# A minibinder against a PRELI/MSF1 domain

Target, a PRELI/MSF1 domain-containing protein from Astrocoeniina: MVRHVEINHTFKHPFEKVISAYFQKYTCGKDSNVTSITVLQHKTDPETGEEYMLRRGECVNVLPGFFKKLCPFPAIQVEEEAWLNSKERRLRLHSYSLTWSKYASLEEFSTFKACENNPNWTSFEQRGSISVYGVGSFIGGMMESFGQSFLQRGANKGFNIMEDLIMTMSGRYTEA

Starting binder, 63 residues: DEEEIKILIKLMEAFDKFFDDSEFSGRNFGMQALAFIISLVKFYTNPDEFIDDDEIKKLLKES

Predicted complex (target, then binder):
């Protein structure tokens, strides 16, 4: 049985800064696992001004050597669809893994939006799931539950990386 | 089969401890877990490819 992990967070920063940091996090030097990013499609809805972008990236396998023997590939290809509406200050995201997807896959839906009660803050919502195939429901369910625990535990580390990027980009908040 | 399940559980415990003991600073923790899970699926479906590996044997013994 596939279950979604729901994650919610509030960044105490304006939408524009948060999404700038988001698009930079795959290429920054803070131990990013993403080594390449290619824009496959980029188009703008002429009626709404909403931008659509399809990107493909690679997430490097950084597991220790003994785990790498279980995982014989150097990276996982991922794709991400993005719908950016700058007027409504909303970014919707759909991310999914490509590599070895017949064995297991990861899918995430995310939304960044300026907070209604404080337009200088940004809300983040995400649903993520890992699906396992070809090993039956009991074994697959055990593997899925294990994977879902990492989606929950990894979120805070991701938010900390985003916060660091935002502060670095601003410069003014690092004064001691 | 029963032995294979025991091996899977030990591998999951070892990875969980590795994750807890390390300072993972990457933003794609889910992708690292996915890579590990894909490896478990391949192991479970073709265990003979891995069961004699010295590093795998060491991991199972130390866990």
């Amino acid at each position: 049985m596939v279950r979604h992990v729901e994650i919610n967070h509030t960044f105490k920063h304006p939408f524009e800064k948060v999404i700038s940091a988001y698009f930079q996090k795959y290429t920054c030097g803070k131990d990013s696992n993403v080594t390449s990013i290619t824009v496959l499609q980029h188009k703008t809805d002429p009626e709404t001004g909403e931008e659509y972008m399809l990107r493909r990236g690679e997430c490097v396998n950084v597991l220790p050597g003994f785990f790498k023997k279980l995982c014989p590939f150097p990276a996982i290809q991922v794709e991400e669809e993005a719908w950016l509406n700058s007027k409504e200050r909303r970014l919707r995201l759909h991310s999914y893994s490509l590599t070895w997807s017949k064995y297991a896959s990861l899918e995430e839906f995310s939304t960044f939006k300026a907070c209604e009660n404080n337009p200088n803050w940004t809300s983040f919502e995400q649903r993520g799931s890992i699906s396992v195939y070809g090993v039956g429901s009991f074994i697959g369910g055990m593997m899925e539950s294990f994977g879902q625990s990492f989606l929950q535990r990894g979120a805070n580390k991701g938010f900390n990386i985003m916060e660091d990027l935002i502060m670095t980009m601003s410069g003014r908040y690092t004064e001691a | 089969d029963e032995e294979e399940i025991k091996i899977l559980i030990k591998l999951m415990e070892a990875f969980d401890k590795f994750f807890d003991d390390s300072e993972f600073s990457g933003r794609n923790f889910g992708m690292q877990a996915l890579a590990f899970i894909i490896s478990l699926v391949k192991f479970y479906t073709n265990p003979d490819e891995f069961i004699d590996d010295d590093e795998i044997k060491k991991l199972l013994k130390e866990s």

The site was a largely hydrophobic surface of helices, strands and loops. Binder helix 1 lay against target Met143, Phe146, Phe150 and Arg153. Helix 2, spanning positions 27 to 45, ran from target Cys59 toward Trp100 and Tyr103, while a loop and helix 3 covered target Phe66, Lys69 and Leu70. All structures and changes in binding were computed, not measured.

## The helix 1 and helix 2 faces

Round 1 introduced p.Leu8Ser + p.Ala35Gly + p.Phe36Tyr. Binder Leu8 had touched target Met143, Ala35 had touched Phe73, and Phe36 lay against Phe67 and Phe146. Owing to these substitutions, the predicted complex weakened greatly, and no reliable pose emerged. Lost hydrophobic surface, a helix-loosening glycine and a buried hydroxyl were all possible causes.

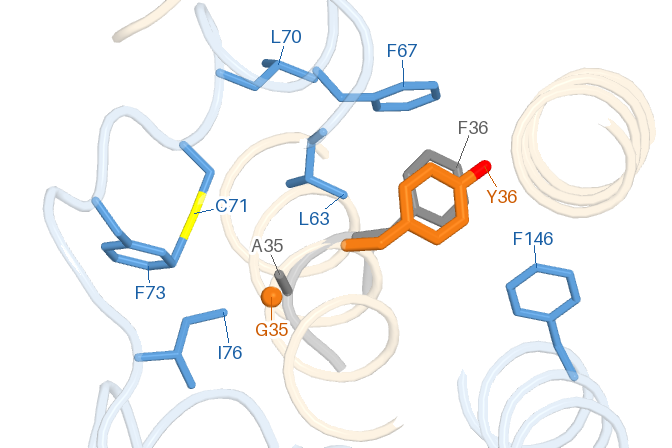
Binder p.Phe36Tyr + p.Ala35Gly near target Phe67, Phe73 and Phe146, with old side chains gray, new ones orange and target residues blue. In every panel, a dashed line is a polar contact in that particular model; some don't hold up in repeat predictions, and the text doesn't count them.

Round 2 tried p.Asp16Phe + p.Asn28Tyr + p.Leu40Ile. Binder Asp16 had formed a salt bridge with target Arg153, while Asn28 touched Cys59 and Leu40 touched Met143. The change seemed to hurt predicted binding badly. The binder could not be placed with confidence, but phenylalanine could not have kept the salt bridge, and tyrosine may have crowded position 28.

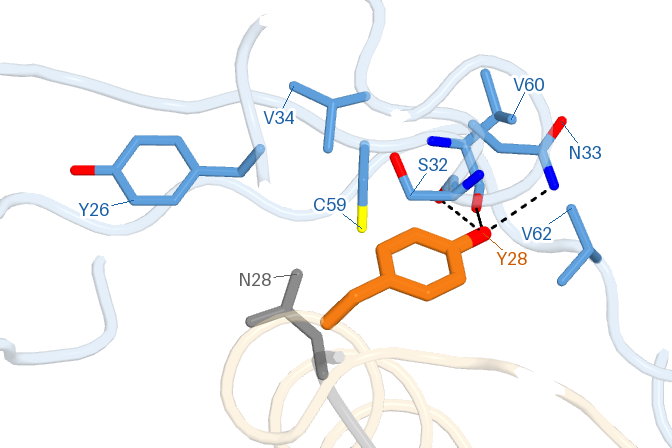
Binder p.Asn28Tyr near target Asn33, Cys59 and Val60.

Round 3 combined p.Met31Gln + p.Ile38Met + p.Ser39Leu + p.Phe50Gln. Binder Met31 had nestled among target Cys59, Ile76, Val78, Ser97 and Leu106. Ile38 met target Phe73, Trp100 and Tyr103, and both Ser39 and Phe50 met Leu70. Upon substitution, the complex was predicted to form less readily. Binder Leu39 kept its partner, but Gln31 retained only target Ile76 and Val78, Met38 lost Phe73, and Gln50 made no lasting contact. Thinner hydrophobic packing was the likely cost.

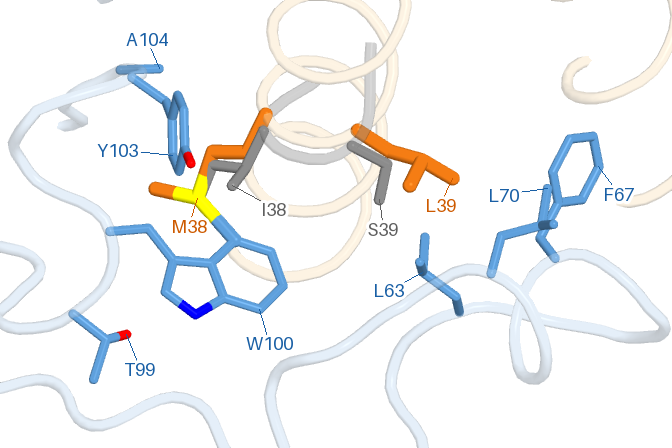
Binder p.Ile38Met + p.Ser39Leu near target Leu70, Trp100 and Tyr103.

Round 4 made p.Gly30Ser + p.Ile38Arg + p.Lys42Leu. Binder Gly30 had grazed target Leu106 and Leu151, while Ile38 and Lys42 shared Trp100 and Tyr103. The modelled interface was plausibly less stable afterward. Binder Ser30 hydrogen-bonded to target Glu108, and Arg38 to Ser97 and nearby backbone, but Arg38 lost Phe73 and Leu42 traded Trp100 for Leu70. The new bonds may not have repaid burying a charge among aromatic rings.

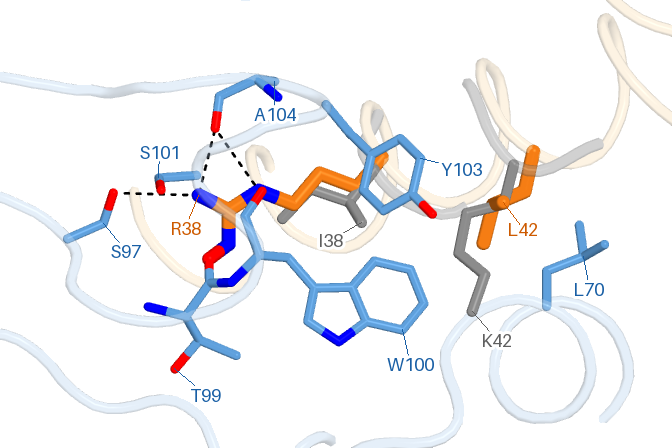
Binder p.Ile38Arg + p.Lys42Leu near target Ser97, Trp100 and Tyr103.

## The two ends of helix 2

Round 5 brought p.Leu8Met + p.Arg27Tyr + p.Phe29Lys + p.Phe36Leu. Binder Arg27 had brushed target Tyr26 and Phe29 had rested on Gly154, with Leu8 on Met143 and Phe36 on Phe67 and Phe146. The set was predicted to be unfavorable for binding. Yet binder Met8 added target Ile139 and Met142, Tyr27 lay against Tyr26 and Val34, Lys29 paired with Glu108, and Leu36 kept both partners. Although some packing was lost elsewhere, the contacts gave no clear explanation.

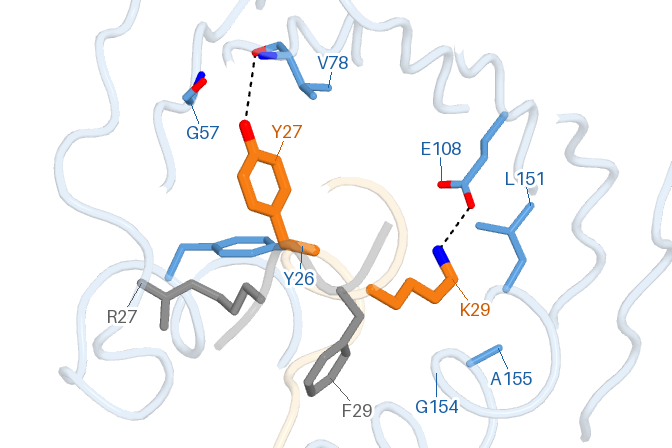
Binder p.Arg27Tyr + p.Phe29Lys near target Tyr26, Glu108 and Gly154, with the old binder laid onto the new pose.

Round 6 tested p.Asn28Asp + p.Val41Met + p.Tyr44Glu. Binder Asn28 had touched target Cys59, Val41 had sat among Tyr103, Val135 and Met143, and Tyr44 covered Val135 and Ile139. With these substitutions, the predicted complex seemed far more loosely bound and had no dependable pose. A carboxylate facing aliphatic side chains at position 44 was one plausible liability.

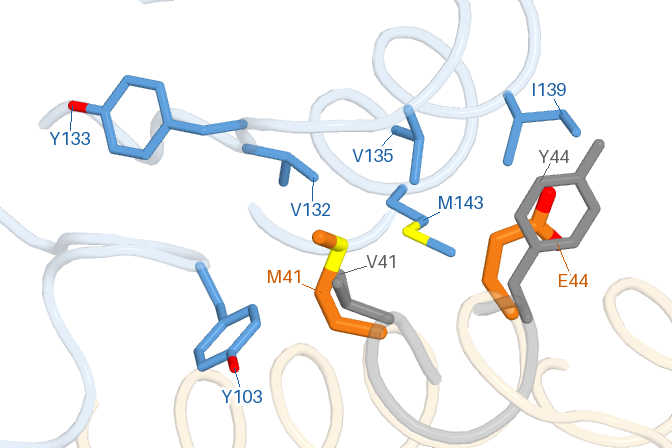
Binder p.Val41Met + p.Tyr44Glu near target Tyr103, Val135 and Ile139.

Round 7 applied p.Phe19Met + p.Arg27Lys + p.Phe36Asn. Binder Phe19 had leaned on target Phe150 and Arg153, Arg27 had skimmed Tyr26, and Phe36 met Phe67 and Phe146. The predicted complex stayed about as intact as before, and the starting design remained the current lead. Binder Met19 kept target Phe150 and Asn36 only grazed Leu63, but Lys27 gained salt bridges to Glu80 and Glu108 and a hydrogen bond to Ser95. These may have offset the lost packing; a ring at position 36 was apparently not indispensable.

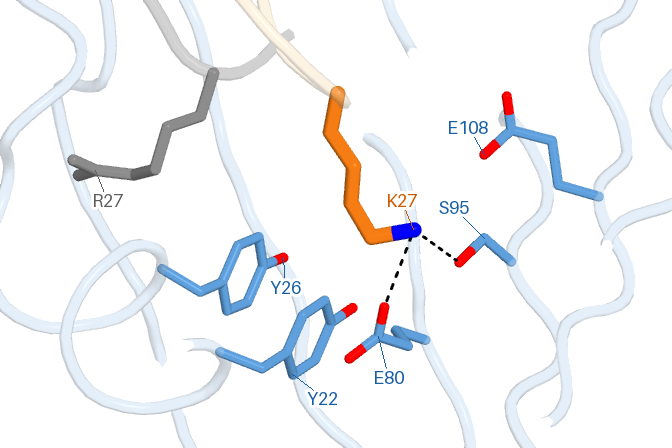
Binder p.Arg27Lys near target Glu80, Ser95 and Glu108, with the old binder laid onto the new pose.

## Around target Phe66, Phe67 and Leu70

Round 8 introduced p.Ser39Ala + p.Lys42Arg + p.Ile56Phe. Binder Ser39 had touched target Leu70, Lys42 lay on Trp100 and Tyr103, and Ile56 scarcely reached Phe66 and Leu70. The change seemed to help predicted binding, and this design became the current lead. Binder Ala39 stayed on target Leu70, Arg42 added a hydrogen bond to the Leu70 backbone, and Phe56 settled against Phe66. A small nonpolar group, a longer-reaching donor and an added ring could each have contributed.

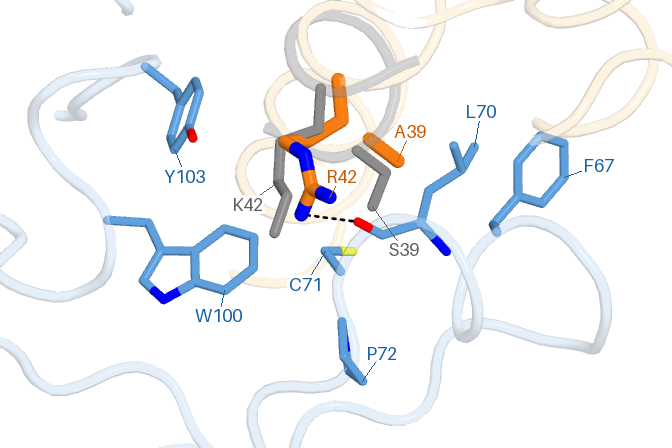
Binder p.Lys42Arg + p.Ser39Ala near target Leu70, Trp100 and Tyr103.

Round 9 made p.Ile5Val + p.Ile37Leu + p.Glu55Asp. In the current lead, binder Ile5 touched target Phe138 and Ile37 touched Met143 and Gly147. Glu55 lay against target Gly65 and Phe66, bonding to the Phe66 backbone and to Lys69. The complex was predicted to form about as readily, so nothing was carried forward. Binder Val5 added target Met142, Leu37 exchanged Gly147 for Val132, and Asp55 kept the salt bridge without the backbone bond. Conserved chemistry probably explained the tolerance.

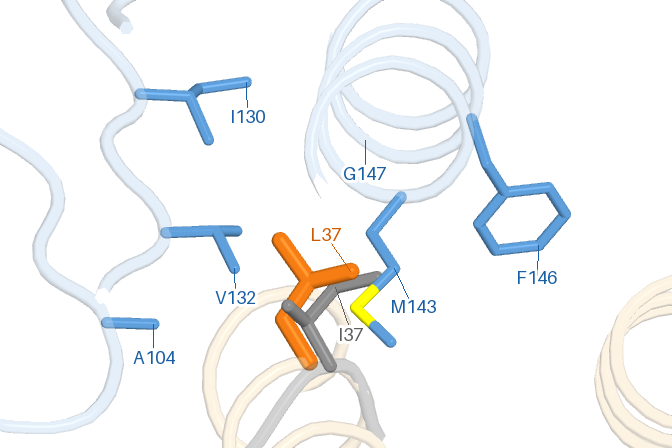
Binder p.Ile37Leu near target Val132, Met143 and Gly147.

Round 10 combined p.Phe15Leu + p.Leu34Pro + p.Tyr44Asn + p.Phe56Val. Binder Phe15 had contacted target Leu63, Phe146 and Phe150, and Leu34 the strand from Ala104 to Leu106. Tyr44 covered target Val135 and Ile139, and Phe56 met Phe66. The modelled interface was plausibly much less stable. Binder Leu15 reached only target Phe67 and Phe146, Pro34 only Leu106, and Asn44 hardly touched anything, though Val56 kept Phe66. Every side chain had shrunk, and proline probably strained helix 2.

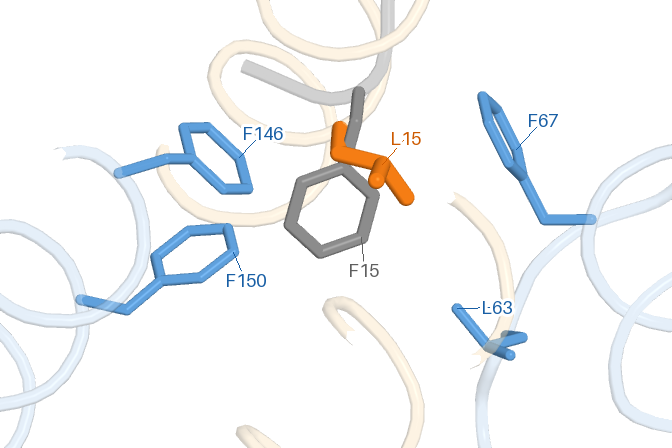
Binder p.Phe15Leu near target Leu63, Phe67, Phe146 and Phe150.

## The polar rim and neighboring aromatics

Round 11 tried p.Asn28His + p.Ala33Glu + p.Glu55Arg. Binder Asn28 now touched target Asn33, Ala33 faced Phe150, and Glu55 paired with Lys69. The combination was predicted to be unfavorable for binding. The pose shifted, taking binder His28 to target Tyr22, Lys25 and Tyr26. Binder Glu33 pressed a charge against target Phe150 and Leu151, and Arg55 kept Phe66 but lost the salt bridge. Either mismatch could have unsettled the fit.

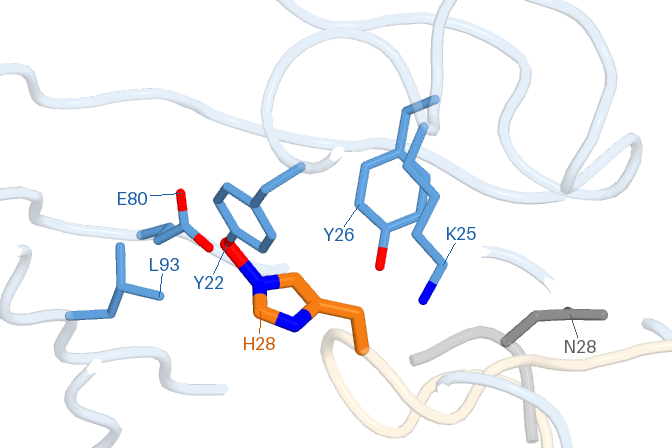
Binder p.Asn28His near target Tyr22, Lys25 and Tyr26, with the old binder laid onto the new pose.

Round 12 tested p.Asp20Glu + p.Ser25Gly + p.Phe50Tyr. Binder Asp20 had paired with target Arg153, while in the loops Ser25 touched Ile161 and Phe50 touched Phe66 and Leu70. The predicted complex seemed about as tightly bound, and the current lead stood. Binder Glu20 made no persistent contact, Gly25 only skimmed the surface, and Tyr50 kept both partners. The lost contacts were probably peripheral.

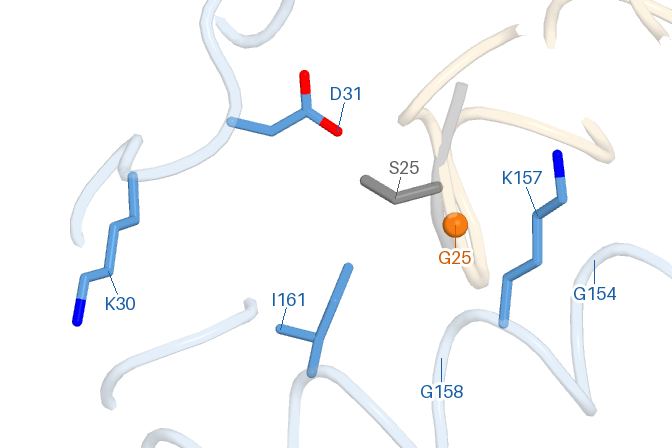
Binder p.Ser25Gly near target Asp31, Lys157 and Ile161.

Round 13 brought p.Ile5Val + p.Leu11Phe + p.Asn28Gln + p.Thr45Gln. Binder Ile5 had touched target Phe138, Leu11 had touched Phe67 and Asn28 had touched Asn33, while Thr45 just reached Gly134 and Val135. Owing to these substitutions, the predicted complex strengthened, and all were carried into the current lead. Binder Val5 added target Met142, Phe11 spanned Phe66 and Phe67, and Gln28 added Cys59. Gln45 lay on target Tyr103 and hydrogen-bonded to the Gly134 backbone. Since Val5 had appeared in a neutral round, the longer reach of the others seemed the likelier cause.

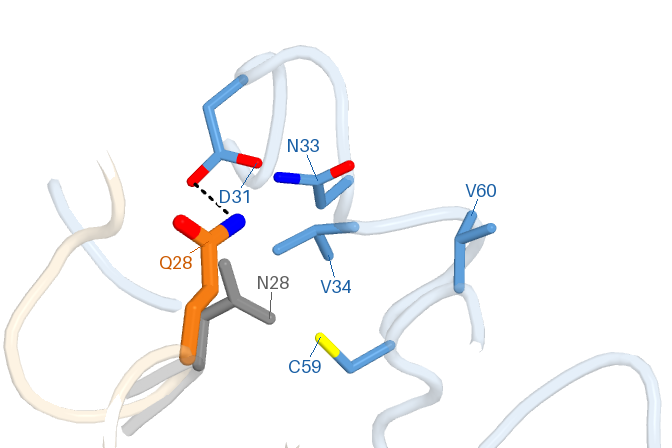
Binder p.Asn28Gln near target Asn33 and Cys59.

Round 14 applied p.Arg27Lys + p.Phe36Leu + p.Phe56Tyr. Binder Arg27 by then hydrogen-bonded to target Tyr26 and paired with Glu80, Phe36 met Phe67 and Phe146, and Phe56 met Phe66. The change seemed to hurt predicted binding. Packing partners and the salt bridge survived, but binder Lys27 lacked the bond to target Tyr26. Lysine had been tolerated in round 7, so that loss was at best a partial explanation.

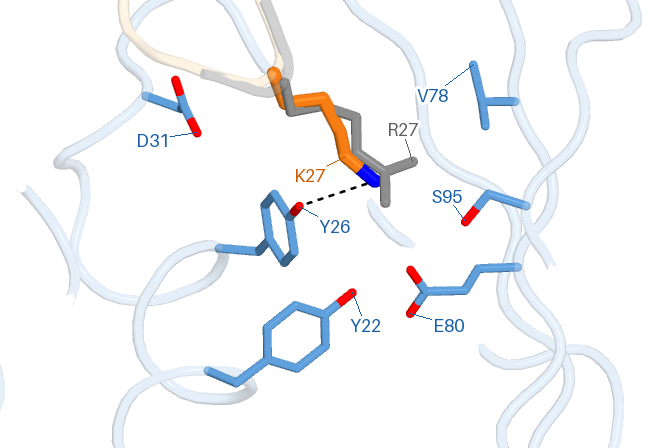
Binder p.Arg27Lys near target Tyr26 and Glu80.

## The hydrophobic patch from target Leu70 to Phe150

Round 15 made p.Phe36Tyr + p.Ile37Leu + p.Arg42Ile + p.Phe43Gly. Binder Phe36 had met target Phe67 and Phe146, and Ile37 met Ile130 and Met143. Arg42 bonded to the target Leu70 backbone and lay on Trp100 and Tyr103, while Phe43 covered Phe66 and Leu70. The complex was predicted to form far less readily. Binder Tyr36 added target Leu63 and Leu37 traded Ile130 for Gly147, but Ile42 lost the hydrogen bond and Trp100, and Gly43 left almost nothing against Leu70. Uncovering this patch probably mattered, as may the added hydroxyl.

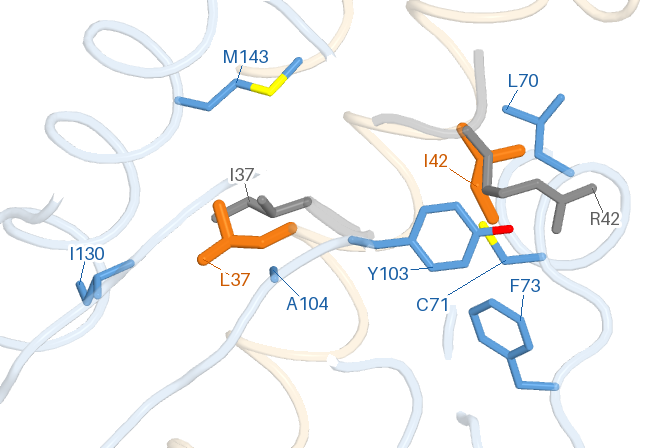
Binder p.Arg42Ile + p.Ile37Leu near target Leu70, Tyr103 and Met143.

Round 16 introduced p.Met12Tyr + p.Phe50Tyr + p.Glu55Asp. Binder Met12 had touched target Met142 and Phe146, Phe50 lay on Phe66 and Leu70, and Glu55 held Phe66 and Lys69. The modelled interface was plausibly more stable, and this became the current lead. Binder Tyr12 lay against target Phe146 and Phe150, Tyr50 kept its partners, and Asp55 kept the salt bridge. The latter two had appeared in neutral rounds, which pointed to aromatic packing at position 12 without isolating it.

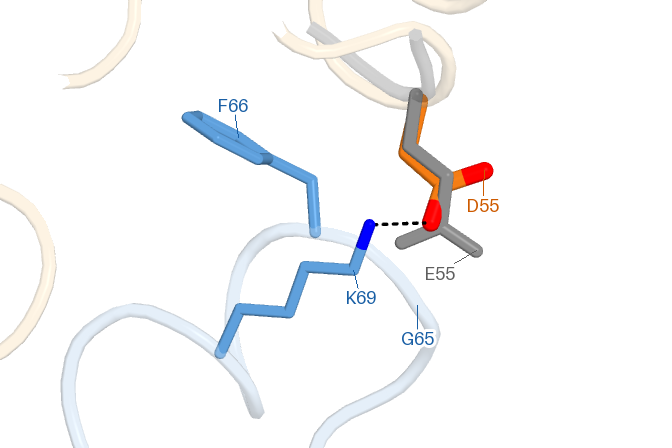
Binder p.Glu55Asp near target Gly65, Phe66 and Lys69.

Round 17 tried p.Tyr12Asn + p.Ala39Ile + p.Phe43Val. Binder Tyr12 had met target Phe146 and Phe150, Ala39 faced Phe67 and Leu70, and Phe43 covered Phe66 and Leu70. The set was predicted to be strongly unfavorable for binding. Binder Asn12 lost target Phe150, Val43 only brushed Leu70, and Ile39 added Cys71. Removing two rings probably cost packing, and isoleucine may have been too bulky for position 39.

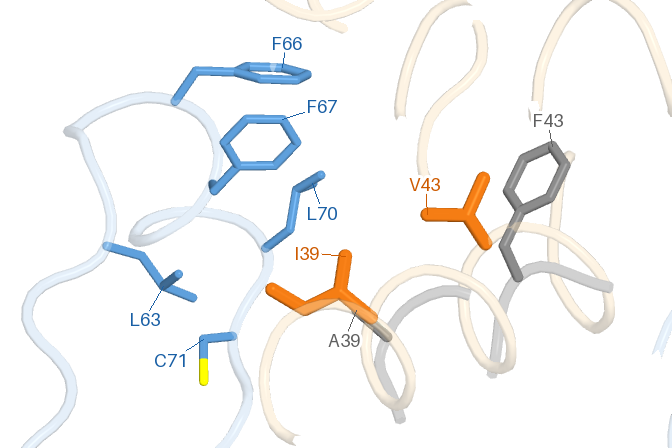
Binder p.Ala39Ile + p.Phe43Val near target Phe66, Phe67 and Leu70.

Round 18 tested p.Phe11Tyr + p.Asp16Ile + p.Leu40Phe. Binder Phe11 had spanned target Phe66 and Phe67, Asp16 paired with Arg153, and Leu40 touched Met143. With these substitutions, the predicted complex seemed far more loosely bound. Binder Tyr11 and Phe40 kept their partners, while Ile16 lay against target Phe150 and Arg153 with no salt bridge. That loss echoed round 2, but position 40 had also changed both times, so the cause remained ambiguous.

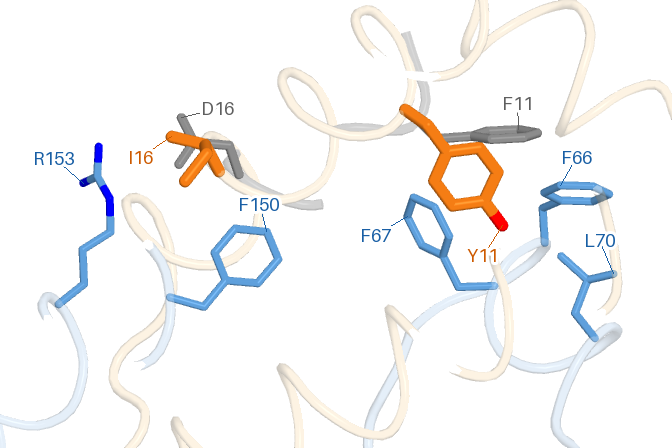
Binder p.Phe11Tyr + p.Asp16Ile near target Phe66, Phe67 and Arg153.

## The interface as a whole

The best design came from round 16 and carried the substitutions of rounds 8, 13 and 16. It had a confidently modelled interface and was predicted to bind far better than the start.

Its sequence: DEEEVKILIKFYEAFDKFFDDSEFSGRQFGMQALAFIIALVRFYQNPDEYIDDDDFKKLLKES

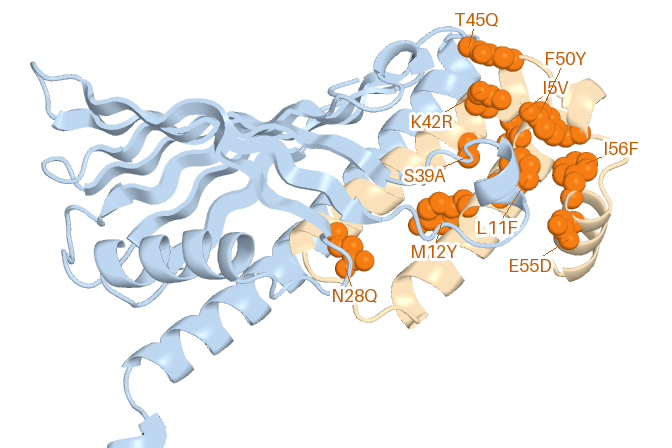
The whole final complex, with the target pale blue, the binder pale orange and side chains that differ from the start as orange spheres.

Because substitutions always came in groups, preferences at single positions remained inferences. The predictions favored broad aromatic cover: binder positions 11, 43, 50 and 56 around target Phe66, with 12 and 15 against Phe150. Along binder helix 2 they favored hydrophobic Met31, Leu34, Ile38, Leu40 and Tyr44, with small alanines at 33, 35 and 39. Phenylalanine was retained at 36, although asparagine passed in one combination.

At the rim, the predictions favored binder acids at 16 and 55, opposite target Arg153 and Lys69, arginine at 42 to reach the Leu70 backbone, and glutamines at 28 and 45. Binder positions 5, 20, 25 and 37 tolerated modest changes. The predictions argued against proline or new glycines within helix 2, bulk at 39, small or polar replacements for the rings at 43 and 44, and charges facing the target's hydrophobic patches.